# Mutating a minibinder against a Thermoprotei ASCH domain

An arginine on a β-strand stood out in an otherwise largely nonpolar site on the target, an ASCH domain-containing protein from Thermoprotei. The starting binder was a helical protein of 94 residues. All structures and outcomes described here were computed, and none was measured in an experiment.

Target sequence: MLKRLVFKLDYAGKILSGEKVTTIRMHASVREGDIVEVYVGHARVGKALITRVVKKRLSEVSDEEARLDGFRSREELIRALGKIYGKKRVEGDPEVYIIEFKLL

Starting binder: MSEKKLKKIKSLLLELFSGPMVVQQALRQFIKGNMSLKDAKFIIKSLGGKNSKIFNKFFEIVDEEKLSEEEVRKLVKEAHIEHEKKKAEKGENQ

The predicted pose of the binder on its target:
Amino acid sequence: MLKRLVFKLDYAGKILSGEKVTTIRMHASVREGDIVEVYVGHARVGKALITRVVKKRLSEVSDEEARLDGFRSREELIRALGKIYGKKRVEGDPEVYIIEFKLL
Amino acid sequence: MSEKKLKKIKSLLLELFSGPMVVQQALRQFIKGNMSLKDAKFIIKSLGGKNSKIFNKFFEIVDEEKLSEEEVRKLVKEAHIEHEKKKAEKGENQ
């Protein structure tokens, strides 16, 4: 049984186009080398290889890393994370996982 | 299936492979067996923009002709190969 990465449908275009090649989450159940199923909403859209998992503080996430996550800048990423997790949690400089994946 | 409908299907598929990357990638994942036809239809209808209408015309023929998912995959694969050949002949990407 393969692990899954599940995304909101909003991200389907960015994932399928190759604009979004990472997901940044506060928890990670996947490891480098895992092959996972990729879902957007209820649709299975493929399999992916997890190519890297990096844990760092949110303050250490760069503009380049934000762009690989499908955002125009670090500021845009921070705003999006604030909407998901709450502004106070994001302002507390939490540890996050940058999960890099490659659709197969 | 009639020659006319086969020609129409291939023309529609070539148009789809020239469309947005989200459409192209959905078709590639379908070819590889990583995405079902049902899920490819959902993705292309939701995110394909103008290409959702082209896909609907293609799918109407699929339904009319009662093509199996395997038969559809074969047609999509052939169209992908033809699309890549035409790109190489034009020298548009090396």

That arginine, Arg44, shared its strand with Ala43 and Val45. The site also included target Val40 and Gly46, a helix bearing Leu9, Ala12, Gly13, Leu16 and Ser17, and the chain's end at Leu103 and Leu104. The binder met it with helix 2, helix 3 and the loop between them. Each step mutated the reference, the best design so far, and was compared with it.

## Helix 4, outside the contact surface

Step 1, Asp63→Glu in binder helix 4, scored above the starting design and became the reference. Neither side chain made steady contact with the target. Elsewhere, binder Ile43 gained packing against target Val40, and binder Ser46 against target Leu9. Glutamate suits helices better than aspartate, so an indirect effect on the fold was possible.

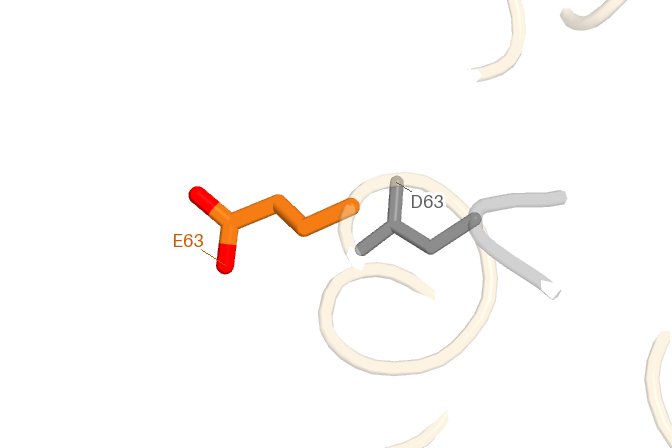
Asp63→Glu, with the old side chain gray and the new one orange; target residues, blue in the close-ups, are too distant to appear here. Dashes in these pictures mark polar contacts in a single prediction; the text counts only contacts that most of the models share.

## Helices 2 and 3 around target Leu16 and Ala43

In step 2, Ala26→Val in helix 2 gave a better predicted binder and was kept. Alanine had only grazed target Leu16, whereas valine packed against it, probably filling a small nonpolar gap.

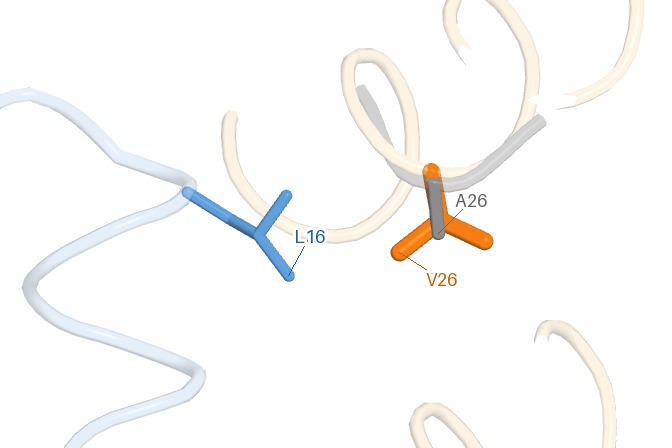
Ala26→Val beside target Leu16.

Step 3 paired Val26→Ile with Ile43→Asn in helix 3 and ranked far worse, with no reliable bound pose. Binder Val26 had rested on target Leu16, and binder Ile43 on target Val40 and Ala43. A polar amide suits that nonpolar patch poorly, but crowding at position 26 could also have contributed.

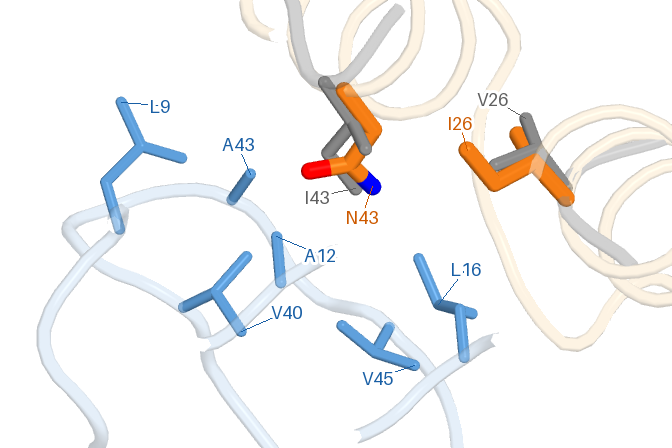
Val26→Ile and Ile43→Asn laid onto the earlier design's pose, near target Leu16, Val40 and Ala43.

Val22→Leu in helix 2 and Phe42→Asp in helix 3, made together in step 4, scored far below the reference. The variant could not be placed confidently on the target. Val22 had fitted against target Gly13 and Leu16, where leucine may have been too long. Aspartate also replaced a ring that had covered target Leu9 and Ala43, and the two effects could not be separated.

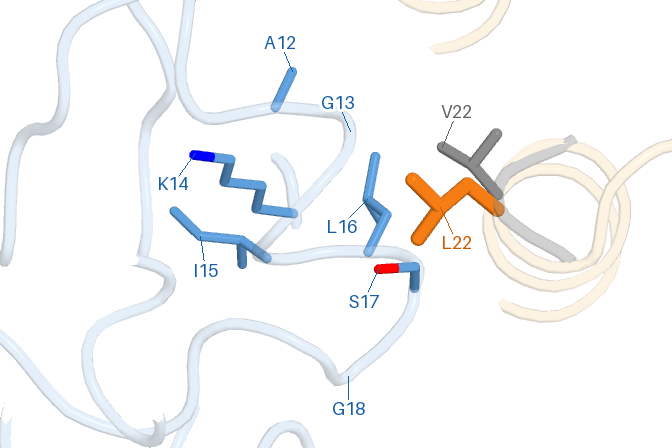
Val22→Leu laid onto the earlier design's pose, facing target Gly13, Leu16 and Ser17.

Step 5, Gln25→Tyr in helix 2, produced a poorer predicted binder. Tyrosine kept the contact with target Leu16 and reached target Val45. However, binder Val22 lost target Gly13, and the hydrogen bond from binder Gln29 moved from the backbone of target Leu104 to that of Val45. The bulky ring may have shifted the helix.

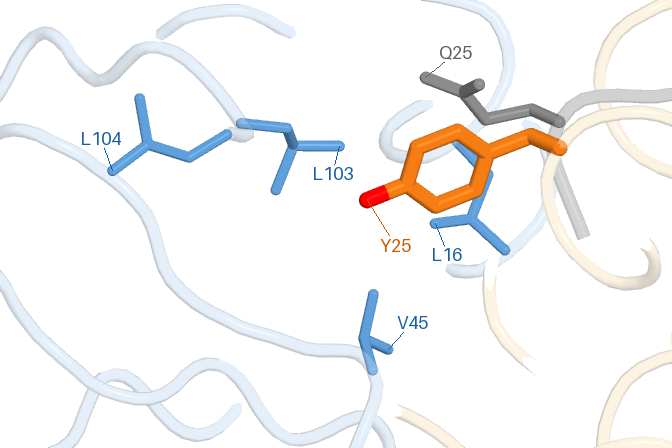
Gln25→Tyr among target Leu16, Val45, Leu103 and Leu104.

## Helix 3 along the target strand

Step 6 combined Asp39→Met and Ile43→Val, both in helix 3, and was predicted to weaken binding greatly. No dependable pose emerged. Asp39 had packed on target Ala43 and hydrogen-bonded to the backbone of target Arg44, a bond methionine is poorly equipped to make. Valine also shortened the side chain facing target Val40, so either mutation could have been responsible.

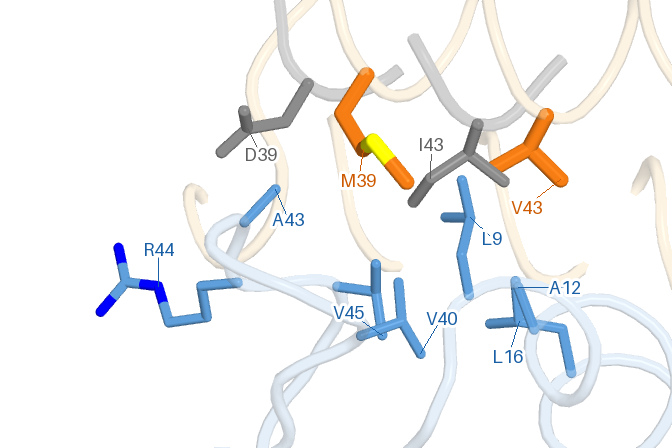
Asp39→Met and Ile43→Val near target Val40, Ala43 and Arg44.

Asp39→Glu alone, in step 7, ranked far worse and left the pose uncertain. The charge was unchanged and the side chain only one methylene longer. This suggested that the fit against target Ala43 and the Arg44 backbone depended on aspartate's short reach.

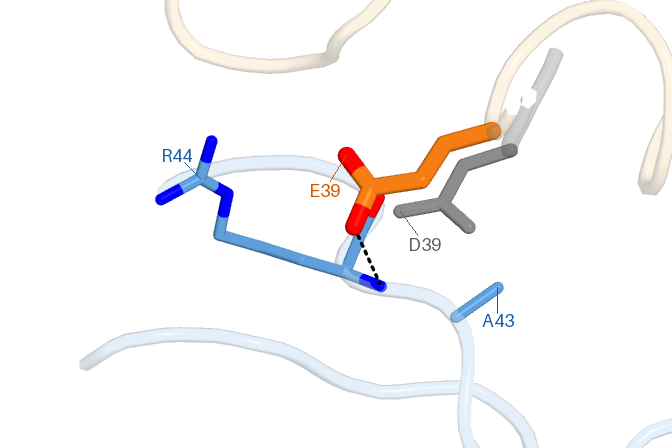
Asp39→Glu beside target Ala43 and Arg44.

In step 8, Asp39→Ala with Phe42→Glu scored far below the reference, again without a trustworthy pose. Alanine had no side-chain group to bond with the backbone of target Arg44, and glutamate put a charge where the ring had met target Leu9 and Ala43. Their separate costs were not resolved.

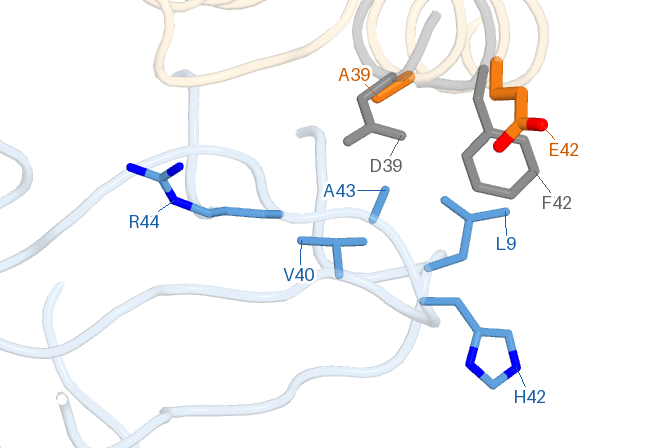
Asp39→Ala and Phe42→Glu near target Leu9, Ala43 and Arg44.

## The loop and its flanking helices

Step 9, Gln29→Asn in helix 2, made a much poorer predicted binder. Glutamine had hydrogen-bonded to the backbone of target Leu104, while asparagine merely brushed target Leu16 and Val45. The shorter amide apparently could not span the distance.

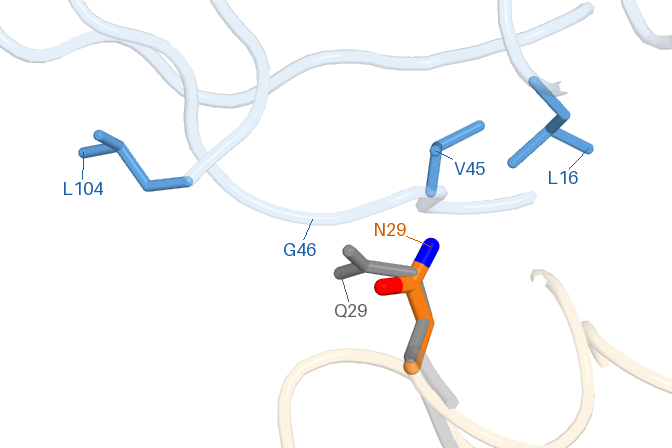
Gln29→Asn near target Leu16, Val45 and Leu104.

Phe42→Tyr, in step 10, scored about level with the reference and was not kept. Both rings packed against target Leu9 and Ala43, and the added hydroxyl brought no evident benefit.

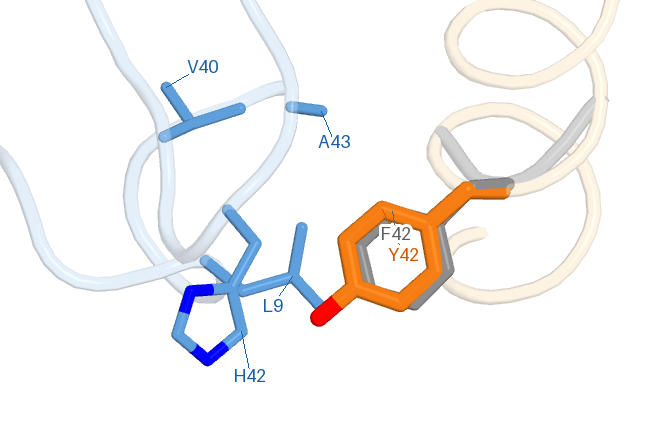
Phe42→Tyr beside target Leu9 and Ala43.

Step 11, Asn34→Asp in the binder loop, was predicted to strengthen binding and became the reference. Aspartate preserved the backbone hydrogen bond to target Arg44 and the packing on target Gly46. It also formed a salt bridge with Arg44, so adding a complementary charge without changing size was the likely benefit. Binder Gln29 meanwhile switched its backbone partner from target Leu104 to Val45.

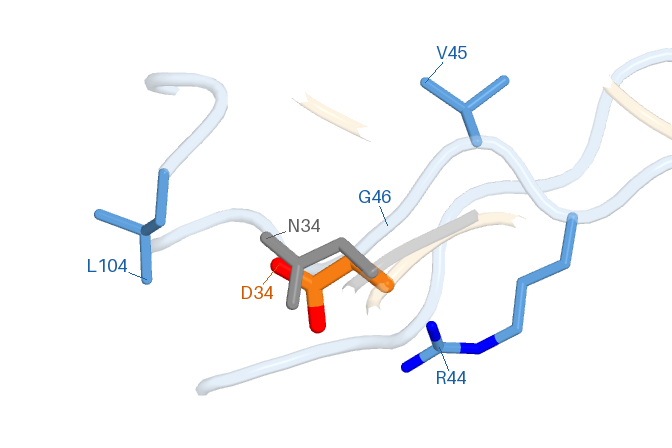
Asn34→Asp near target Arg44, Val45 and Gly46.

In step 12, Met21→Pro in helix 2 left the ranking essentially unchanged and was not carried forward. Methionine had only skimmed target Ser17, and proline lay just as loosely against Leu16 and Ser17. Binder Ile43 gained contact with target Leu16, but position 21 itself appeared peripheral.

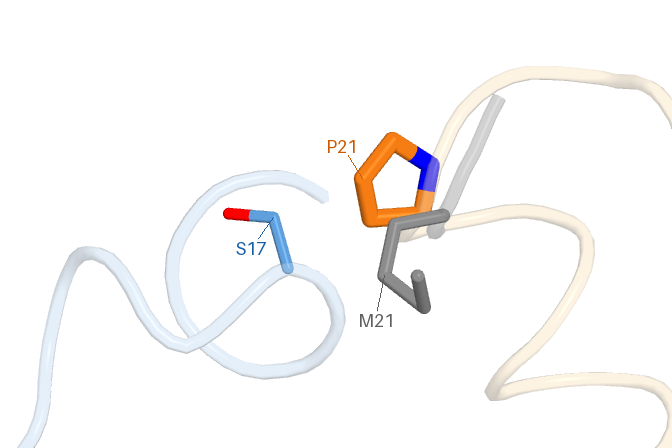
Met21→Pro beside target Ser17.

## Contacts with target Leu9, Arg44 and Leu104

Step 13 made Phe42→Glu alone, and it ranked far worse. Glutamate lost target Ala43 and scarcely reached Leu9. Binder Val26 also lost its packing on target Leu16, and binder Asp34 on target Gly46, suggesting that removal of the ring loosened the wider interface.

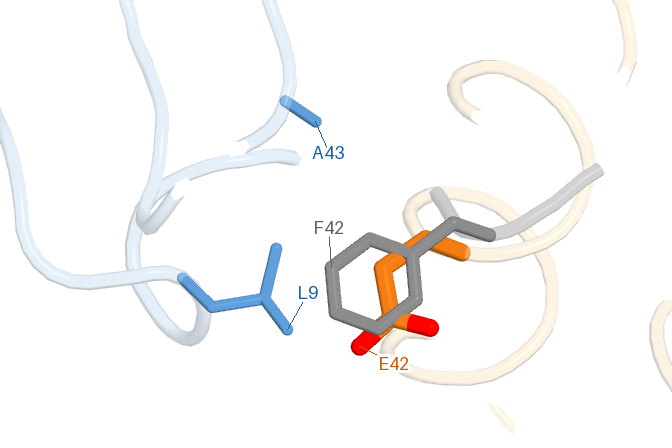
Phe42→Glu beside target Leu9 and Ala43.

Step 14 joined Gln29→Arg to Phe42→Glu and scored above the reference, so both mutations were kept. Where glutamine had bonded to the backbone of target Val45, arginine packed along Val45 and Leu103 and hydrogen-bonded to the Leu104 backbone. Glu42 packed on target Leu9, and binder Val22 gained target Ser17. Binder Gln25 and Val26 lost target Leu16, and the Asp34 salt bridge disappeared.

Comparison with step 13 showed that Arg29 more than offset the cost of Glu42, probably because its long side chain offered both nonpolar packing and a polar tip. Arg29 was not tested with Phe42, so glutamate itself was not shown to help.

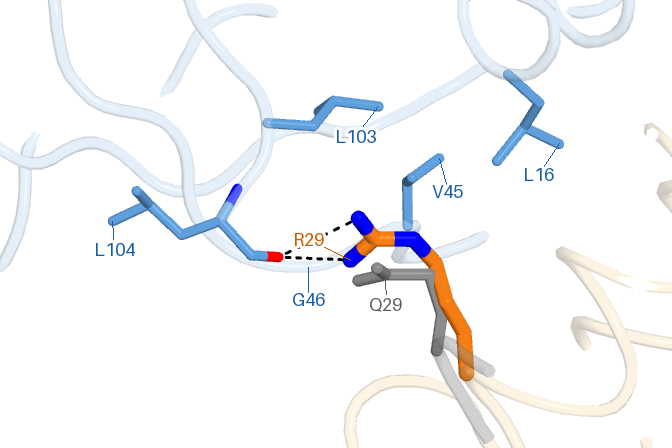
Gln29→Arg among target Val45, Leu103 and Leu104.

Arg29→Gln with Asp34→Gly, in step 15, gave a poorer predicted binder. The hydrogen bonds to the backbone of target Leu104 and to target Arg44 survived, but position 29 no longer packed on target Val45 and Leu103, nor position 34 on Gly46. Binder Glu42 lost target Leu9, while binder Gln25 regained Leu16. Reduced packing was a plausible cause, though neither mutation was isolated.

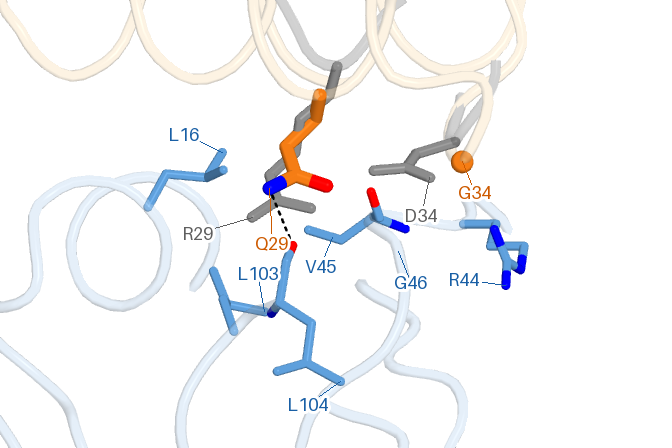
Arg29→Gln and Asp34→Gly near target Arg44, Gly46, Leu103 and Leu104.

Step 16 made Asp39→Glu in the current reference and scored far below it. Glutamate retained target Ala43 and the bond to the Arg44 backbone, and added packing on Arg44. Binder Gly33 gained a backbone hydrogen bond to Arg44, while binder Val22 lost target Ser17. These contacts did not explain so large a drop, but the outcome matched step 7.

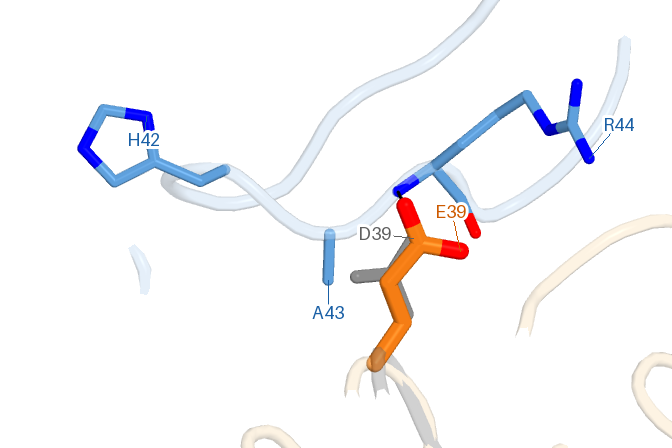
Asp39→Glu beside target His42, Ala43 and Arg44.

Step 17 swapped charges with Arg29→Glu and Glu42→Arg, and ranked far worse, yielding no credible pose. Glutamate could not donate the hydrogen bond that Arg29 had made to target Leu104, and may have been repelled by the target's terminal carboxylate. Arginine against target Leu9 could have added to the loss.

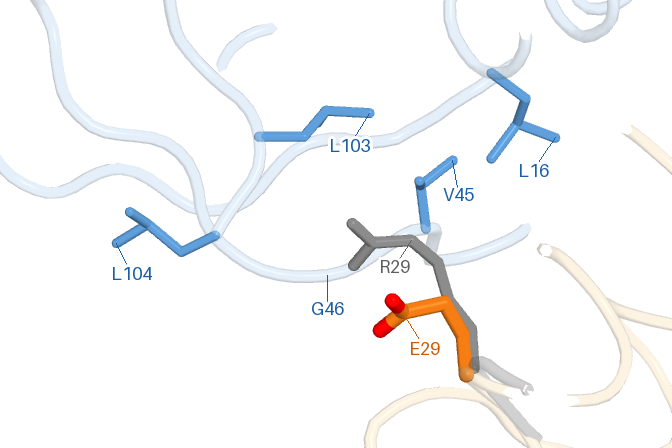
Arg29→Glu laid onto the earlier design's pose, near target Val45, Leu103 and Leu104.

## The resulting interface

The best design came from step 14 and carried Ala26→Val, Gln29→Arg, Asn34→Asp, Phe42→Glu and Asp63→Glu. It ranked far better than the start, and its interface was predicted with confidence.

Final binder: MSEKKLKKIKSLLLELFSGPMVVQQVLRRFIKGDMSLKDAKEIIKSLGGKNSKIFNKFFEIVEEEKLSEEEVRKLVKEAHIEHEKKKAEKGENQ

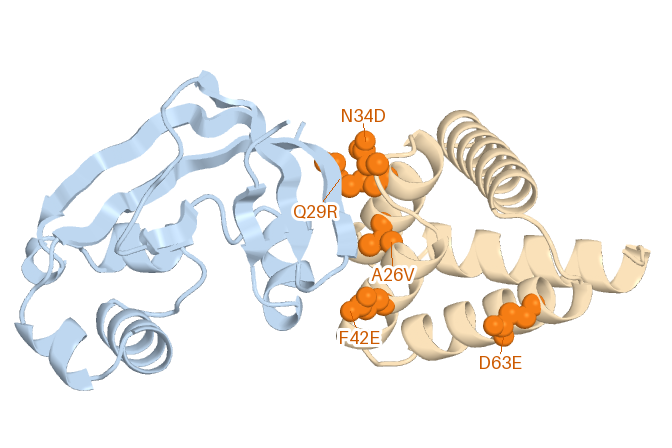
The final complex, with the target pale blue, the binder pale orange and side chains that differ from the start as orange spheres.

Along the target strand, the predictions favored aspartate at binder position 39, against Ala43 and the Arg44 backbone, and aspartate at 34, beside Arg44 and Gly46. At the target's chain end they favored a long hydrogen-bond donor, Arg29, which lay across Val45 and Leu103 and joined binder Lys32 in bonding to the Leu104 backbone.

Nonpolar binder residues carried much of the rest: Val22 on the target helix, Met35 on target Val45, and Ile43 on target Val40 and Ala43. Mutations at 22 and 43 scored poorly but were tried only in pairs. Valine was preferred to alanine at 26, although its contact did not persist. Target Leu9, also touched by binder Ser46, accepted either aromatic ring tried at 42, whereas glutamate there scored well only alongside Arg29.

The predictions argued against lengthening Asp39, shortening position 29 to asparagine, placing a bulky tyrosine at 25, or swapping the charges at 29 and 42.